# A nanobody against an Anaerolineae phosphomannomutase

The target was phosphomannomutase from an Anaerolineae bacterium, possibly just one domain of it: MWVEINEYSINVNKINALSAYSKYGDYQHNRDKLCYYIYVLLDGGRLDIEFETEEQCKTEIGRIKAEVSKALG

The starting binder was a 123-residue nanobody: QVQLQESGGGLVQPGGSLRLSCAASGDIIAIQIAGWYRQAPGHQRELVAVKLGPFTTDYTESVKGRFTISRDNARKMVYLQMNSLKPEDTAVYYCNAELLIESGGRFSNENYWGQGTQVTVSS

Structure prediction before any mutation:
Amino acid sequence: MWVEINEYSINVNKINALSAYSKYGDYQHNRDKLCYYIYVLLDGGRLDIEFETEEQCKTEIGRIKAEVSKALG
Amino acid sequence: QVQLQESGGGLVQPGGSLRLSCAASGDIIAIQIAGWYRQAPGHQRELVAVKLGPFTTDYTESVKGRFTISRDNARKMVYLQMNSLKPEDTAVYYCNAELLIESGGRFSNENYWGQGTQVTVSS
């Protein structure tokens, strides 16, 4: 069972947690810019998946949670 | 074995262009953060460009508008397109990446450096 998130294909059975979050950037060009991410926690590792807008991120986290819930039953 | 290997360096005249490539090999799930650094003789290694995702990139001021970082996660490649090269760009260029790796059913996020590729800009 696989869910597609942007350029990533993730095995739903390996997902320990999902969360949308925002933070200011870590670099000079984006320290004043709020950036939007989905955090995917895996066993031992993680992905932070960037989105262009807050709206895209909110829509996508809802879609992913639904896909994961459906796949896991 | 996970490795990063740069290629594409060389000698070029001022105003010329080069494209550096960085190949990530091994059991790699994804390139999370990718960057290019450079070091000239007698200087500290400095950040040139970093890519955090499809929408977030940053460049040191001296290369803005001339250099472009990109990546291809399907092929596990990172690139640096260098245009309008100047003698001041002469350095060894290093690829750096945070990689998501899977081994034995477990994942890890690990940072790797390449061995470097020489770029020389002179008449």

Residues are numbered sequentially along each chain, with no antibody scheme. The complexes were all modelled, so structures and binding outcomes alike are predictions rather than measurements.

## The site

The nanobody sat along the target's strand from Gly45 to Glu50 and reached the surrounding loops. CDR2 met target Glu50, Phe51 and Glu52 on one side, and Tyr27 and His29 on another. CDR3 covered target Lys14, Leu42, Asp43 and the start of the strand. CDR1 touched target Tyr8 and Leu47, while the framework reached target Glu7.

Each round made one or two swaps in the running best, initially the starting nanobody, and was compared with it.

## CDR2 and CDR3 along the strand

Round 1 introduced G53N and F55W, which sharply lowered predicted affinity. Binder Gly53 had only grazed target Glu50, whereas Phe55 had made a backbone hydrogen bond to it and lain against Glu50, Phe51 and Glu52. The variant could not be placed reliably. Both swaps added bulk and may have crowded the loop, but their effects could not be separated.

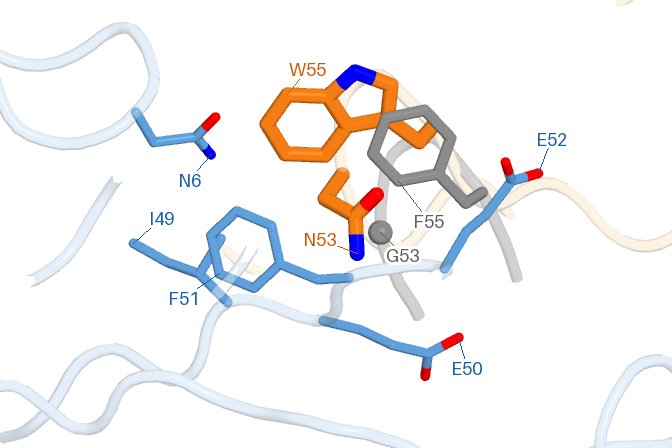
F55W and G53N near target Glu50, Phe51 and Glu52, with old side chains gray, new ones orange and target residues blue. These views use one predicted model apiece and draw its polar contacts as dashes; the description keeps to bonds found in a majority of the models.

With D58E and N109Y in place in round 2, the binder was predicted to bind far worse. Its Asp58 had rested against target Tyr27 and His29, hydrogen-bonding to the histidine, and its Asn109 had bonded to the backbone of target Arg46. No dependable pose emerged. Both replacements were longer and may have overshot their partners.

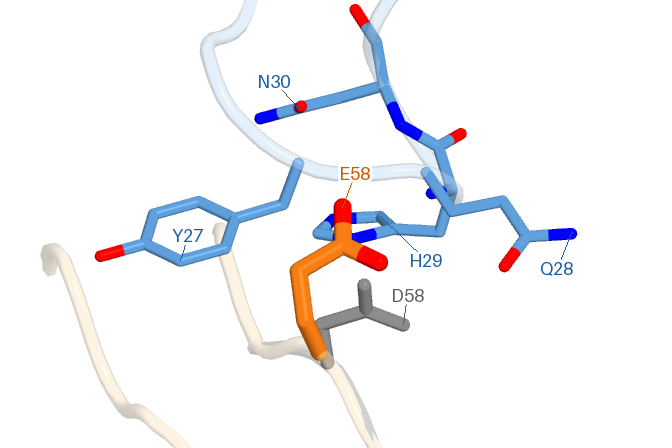
D58E, laid onto the earlier design's pose, beside target Tyr27, Gln28, His29 and Asn30.

In round 3, modelled engagement by the G53K and N109Y variant waned greatly. The binder's glycine near target Glu50 and its asparagine at target Arg46 were both gone, and the pose was again uncertain. A lysine near a glutamate might look attractive, but charge pairing needs suitable geometry, and nothing here showed that it formed.

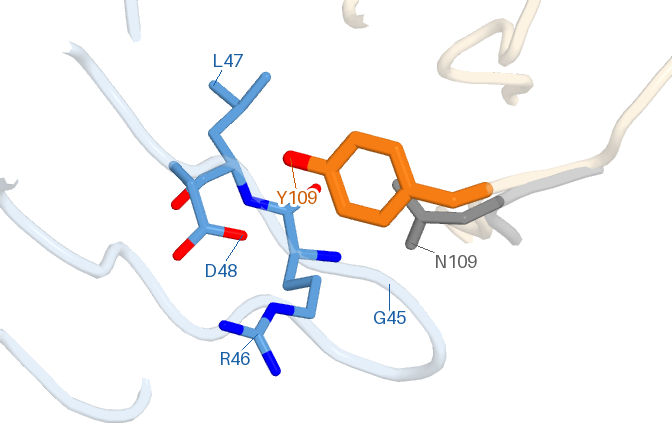
N109Y, laid onto the earlier design's pose, beside target Gly45 through Asp48.

Under P54R and L100G, in round 4, the predicted interface became much weaker. Binder Pro54 had just brushed target Glu50, while Leu100 had covered target Leu42, Gly45 and Leu47. With no convincing complex to inspect, I suspected the glycine, which left nothing to cover that hydrophobic patch, though the arginine may have contributed.

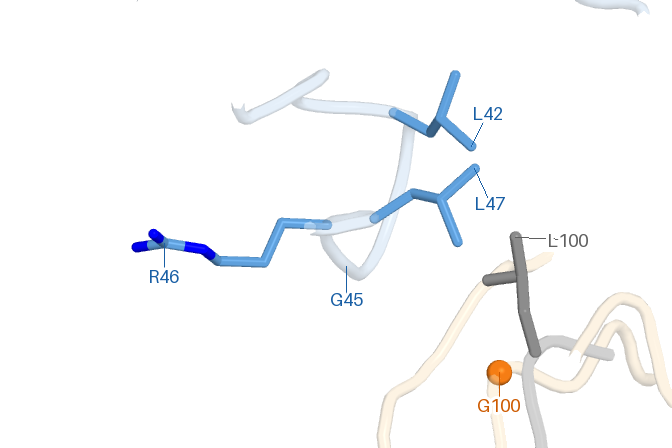
L100G beside target Leu42, Gly45, Arg46 and Leu47.

## Around target Asp43 and His29

Round 5 brought T57E and R106K, which raised predicted affinity. Binder Thr57 had made a backbone hydrogen bond to target His29; Glu57 merely skimmed Asn30. Binder Lys106 stayed against target Asp43, though without the arginine's salt bridge in this model. Elsewhere, binder Phe55 and Thr56 gained hydrogen bonds to target Lys33, and binder Glu61 gained one to His29. The benefit may therefore have come from CDR2 resettling, with neither swap individually responsible. Both were carried forward in the new running best.

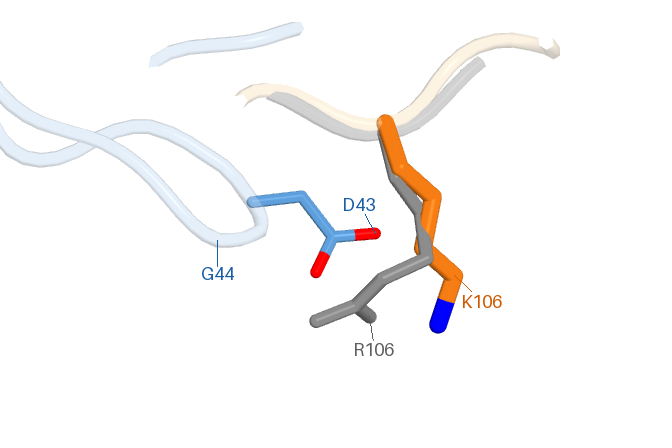
R106K beside target Asp43 and Gly44.

With Y59A and S108R in round 6, the binder was expected to bind far worse. Its Tyr59 had been at the fringe of target His29, and its Ser108 at the fringe of Gly44 and Gly45. The model found no trustworthy placement, and such light contacts did not explain so large a loss.

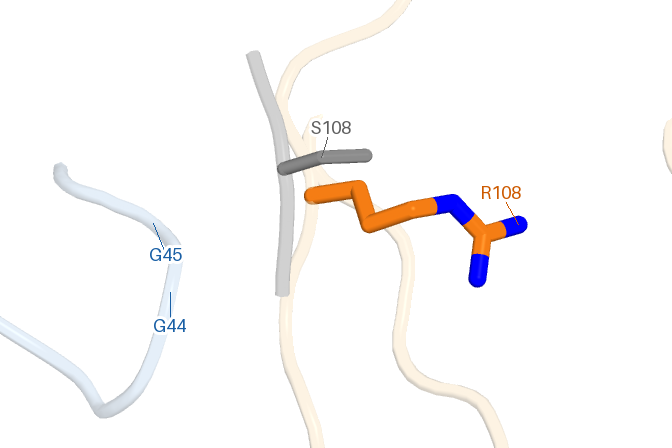
S108R beside target Gly44 and Gly45.

Predicted engagement fell steeply for round 7's G53Y and F107Y variant. Binder Phe107 had nestled against target Lys14, Leu42 and Asp43, with a main-chain hydrogen bond to Asp43. No secure pose remained. The added hydroxyl may have fitted poorly there, or a ring replacing binder Gly53 may have crowded target Glu50.

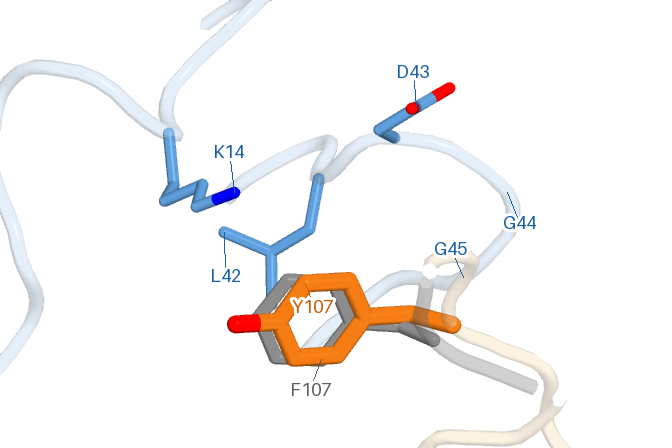
F107Y beside target Lys14 and Leu42 through Gly45.

Under P54A and N109D, in round 8, the modelled interface weakened and its geometry was uncertain. Binder Pro54 had made little contact with target Glu50, but Asn109 had bonded to the target's Arg46 backbone. Aspartate keeps asparagine's size while losing its side-chain hydrogen-bond donor, which would matter if the partner was a carbonyl.

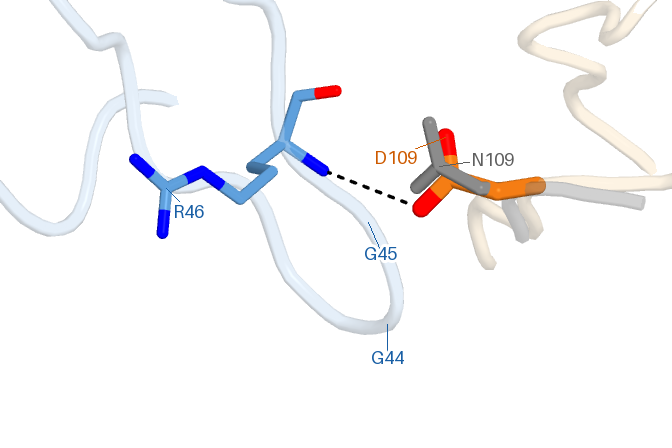
N109D beside target Gly44, Gly45 and Arg46.

Round 9 paired F107P with N109D, and predicted affinity dropped heavily. The binder lost both the ring against target Lys14 and Leu42 and the amide that reached Arg46. It could not be docked with any certainty, perhaps because neighbouring CDR3 anchors had changed together.

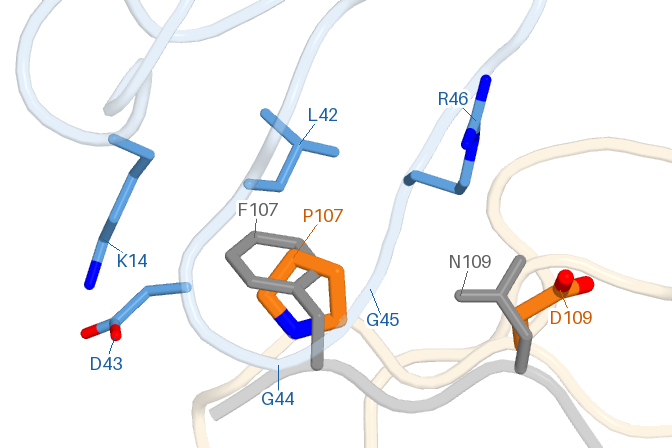
F107P and N109D beside target Lys14 and Leu42 through Arg46.

## The Glu50 and Tyr27 patches

With F55N and T56A in round 10, the binder was computed to bind far worse. Its Phe55 had covered target Glu50 through Glu52, while Thr56 touched Cys35 and hydrogen-bonded to Lys33 and Glu50. No reliable pose survived. Backbone bonds can outlast a swap, so the missing ring and hydroxyl seemed the likelier causes.

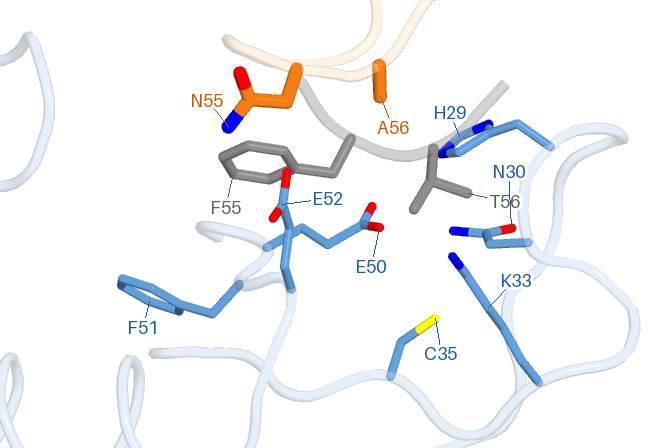
T56A and F55N near target Lys33, Cys35 and Glu50 through Glu52.

In round 11, predicted engagement by the P54L variant intensified. Where the proline had scarcely reached target Glu50, binder Leu54 made a backbone hydrogen bond to it and leaned against target Asn6. Binder Ile31 gained a backbone bond to target Tyr8, although Phe55 lost its bond to target Lys33 and Asn73 its bond to Tyr8. Leucine probably helped by supplying both the backbone NH that proline lacks and a longer reach. It joined the running best.

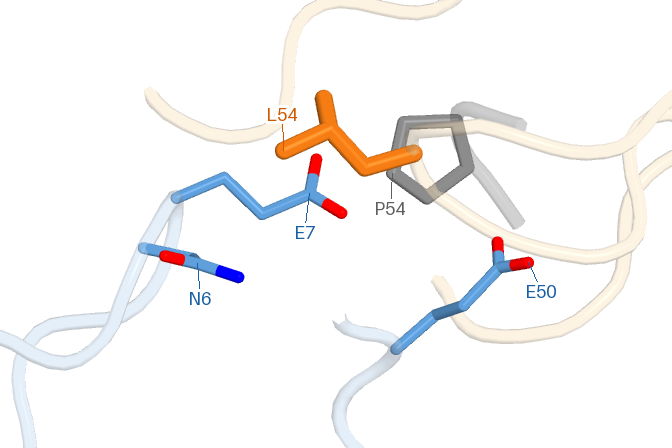
P54L beside target Asn6, Glu7 and Glu50.

Under I33L, in round 12, the predicted interface was about as strong as before. Binder Ile33 had no consistent target contact, and the leucine only glanced off target Tyr27. Rearranging a hydrophobic side chain at this margin apparently mattered little, and the swap was not kept.

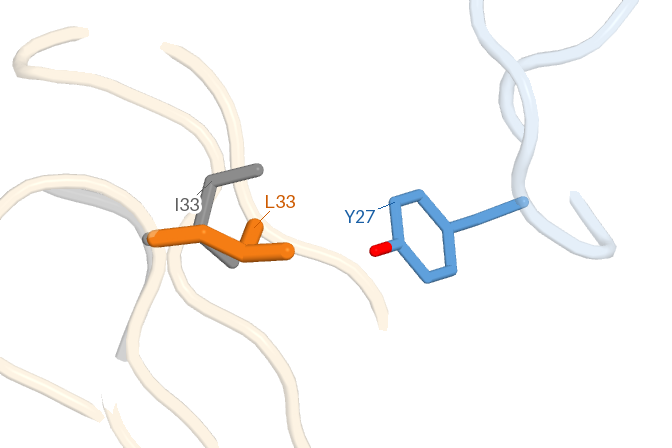
I33L near target Tyr27.

Round 13 introduced L52A and E98D, which increased predicted affinity. Binder Ala52 still touched target Tyr27, as the leucine had, and neither acid at binder position 98 made steady contact. Binder Thr56 now met Tyr27 too, and Gln32 bonded to the backbone of target Asp48, while Asp58 lost its hydrogen bond to target His29. The smaller alanine may have let CDR2 settle closer, but an indirect effect of Asp98 was equally possible. Both entered the running best.

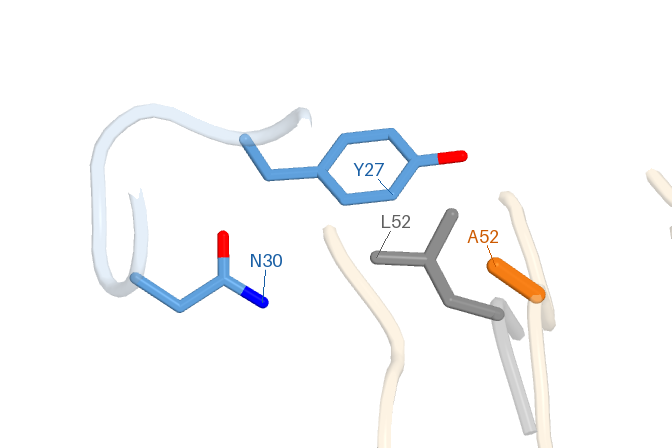
L52A near target Tyr27 and Asn30.

## The Leu42 patch and the CDR2 contacts

With F107P alone in round 14, the binder was predicted to bind worse. Its proline still touched target Leu42 but lost the phenylalanine's contacts with Lys14 and Asp43, and the main-chain hydrogen bond moved from Asp43 to Gly45. A small ring without a backbone NH seemed only a partial substitute.

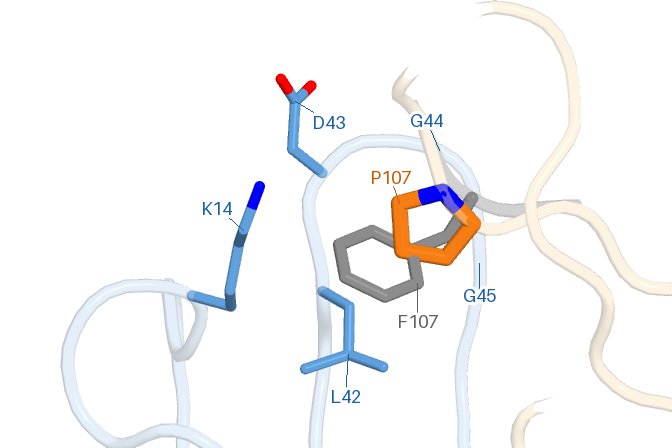
F107P beside target Lys14 and Leu42 through Gly45.

Modelled engagement by round 15's G53A and E102L variant declined markedly. Binder Ala53 made fuller contact with target Glu50 than glycine had, while Leu102 lost the glutamate's faint contact with target Lys14. Binder Ile31 also lost its bond to target Tyr8. Even a methyl group may have strained CDR2, though removing an acid near the lysine could also have hurt.

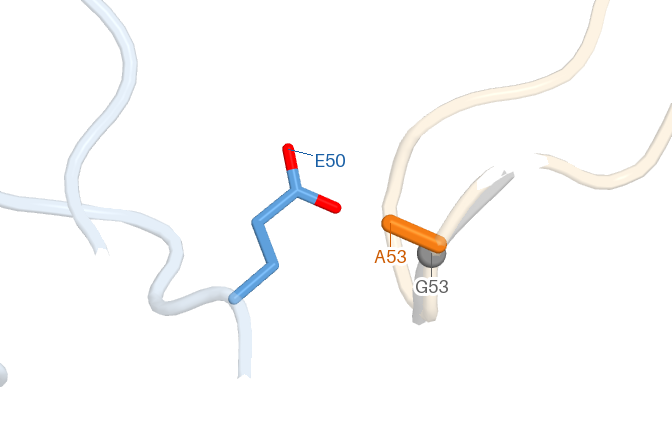
G53A beside target Glu50.

Under D58Y, in round 16, the computed interface became far weaker. Binder Asp58 had touched both target Tyr27 and His29; the tyrosine retained only Tyr27. The hydrogen bond to His29 had already gone, so I inferred that the short acid's fit or charge mattered, consistent with the earlier variant carrying glutamate there.

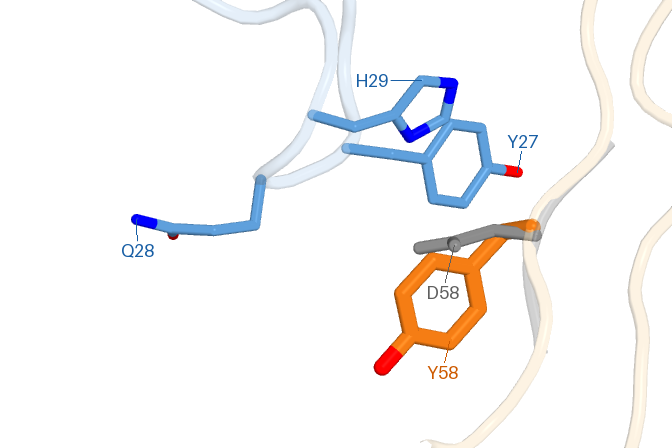
D58Y beside target Tyr27, Gln28 and His29.

Round 17 combined F107P and N109Y, greatly reducing predicted affinity. The binder's ring at target Lys14 and Leu42 and its amide at Arg46 were replaced, and no credible pose resulted. Proline alone had kept a pose and cost less in the same background, so the tyrosine appeared to do additional harm.

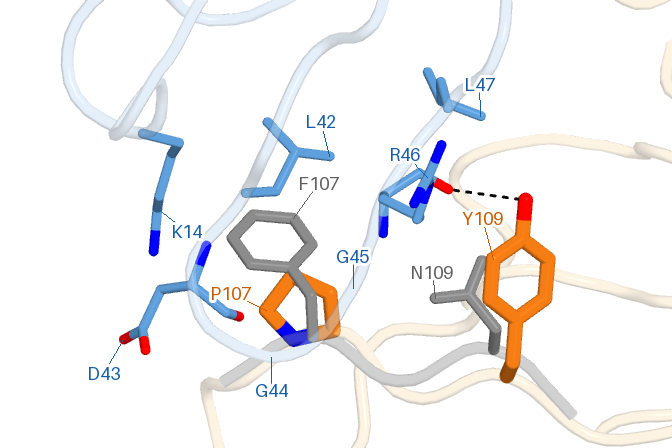
F107P and N109Y beside target Lys14 and Leu42 through Leu47.

With L54A and K106R in round 18, the binder was expected to bind less well. Its Ala54 kept the backbone bond to target Glu50 but no longer reached Asn6, and Ile31 lost its bond to target Tyr8. At binder position 106, lysine and arginine each formed a salt bridge with target Asp43 in these models. That pointed toward the lost leucine side chain, without isolating it.

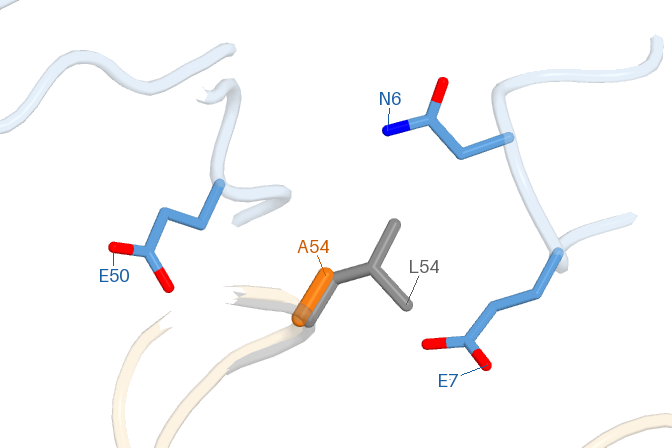
L54A beside target Asn6, Glu7 and Glu50.

In round 19, predicted engagement by the F55K and L100V variant fell a long way. Binder Lys55 touched only target Glu52, giving up Phe51 and Glu50, including the backbone bond. Val100 retained target Leu47 but lost Leu42 and Gly45. Binder Leu54 also left target Asn6, and a new main-chain bond from Phe107 to target Gly45 did not compensate. Both patches seemed to need broader hydrophobic cover.

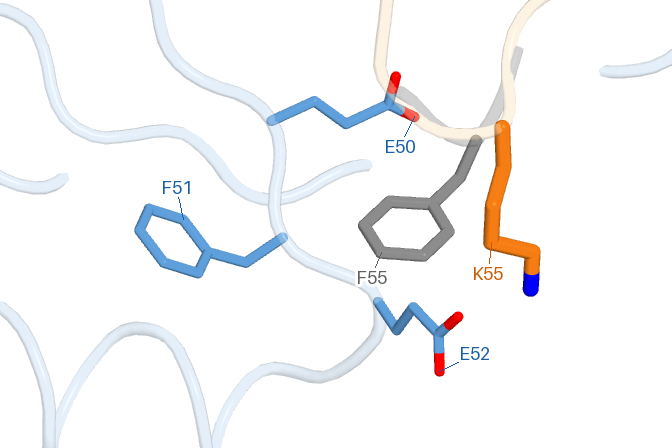
F55K beside target Glu50, Phe51 and Glu52.

## What this target wants

The best design came from round 13 and carried L52A, P54L, T57E, E98D and R106K. It had a confidently modelled interface and was predicted to bind far better than the starting nanobody.

Its sequence was: QVQLQESGGGLVQPGGSLRLSCAASGDIIAIQIAGWYRQAPGHQRELVAVKAGLFTEDYTESVKGRFTISRDNARKMVYLQMNSLKPEDTAVYYCNADLLIESGGKFSNENYWGQGTQVTVSS

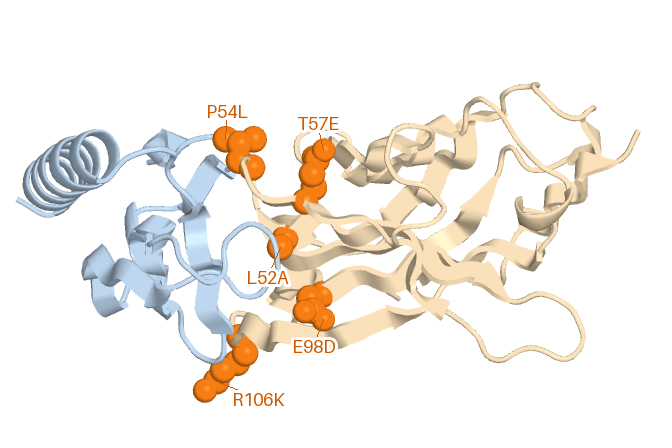
The final complex, with the target pale blue, the binder pale orange and side chains that differ from the start as orange spheres.

In CDR2, the predictions favored leucine at position 54, reaching target Asn6 while its backbone bonded to Glu50, and a short acid at 58 against Tyr27 and His29. Single swaps supported both. They also favored keeping Gly53, the Phe55 ring over target Glu50 through Glu52, and the Thr56 hydroxyl at Glu50, although those were only changed in pairs. Alanine sufficed at 52.

In CDR3, they favored phenylalanine at 107 against target Lys14, Leu42 and Asp43, and, on paired evidence, leucine at 100 across Leu42 and Leu47. Position 109 suited a small amide directed at the Arg46 backbone, and either lysine or arginine at 106 could pair with Asp43. The CDR1 contacts at target Tyr8, Leu47 and Asp48, and those of framework Arg71 and Asn73 at Glu7 and Tyr8, completed the interface but were not directly tested.

The predictions argued against proline at 54 or 107, tyrosine at 58 or 109 and, less directly, any side chain at 53 or less hydrophobic cover at 55 and 100.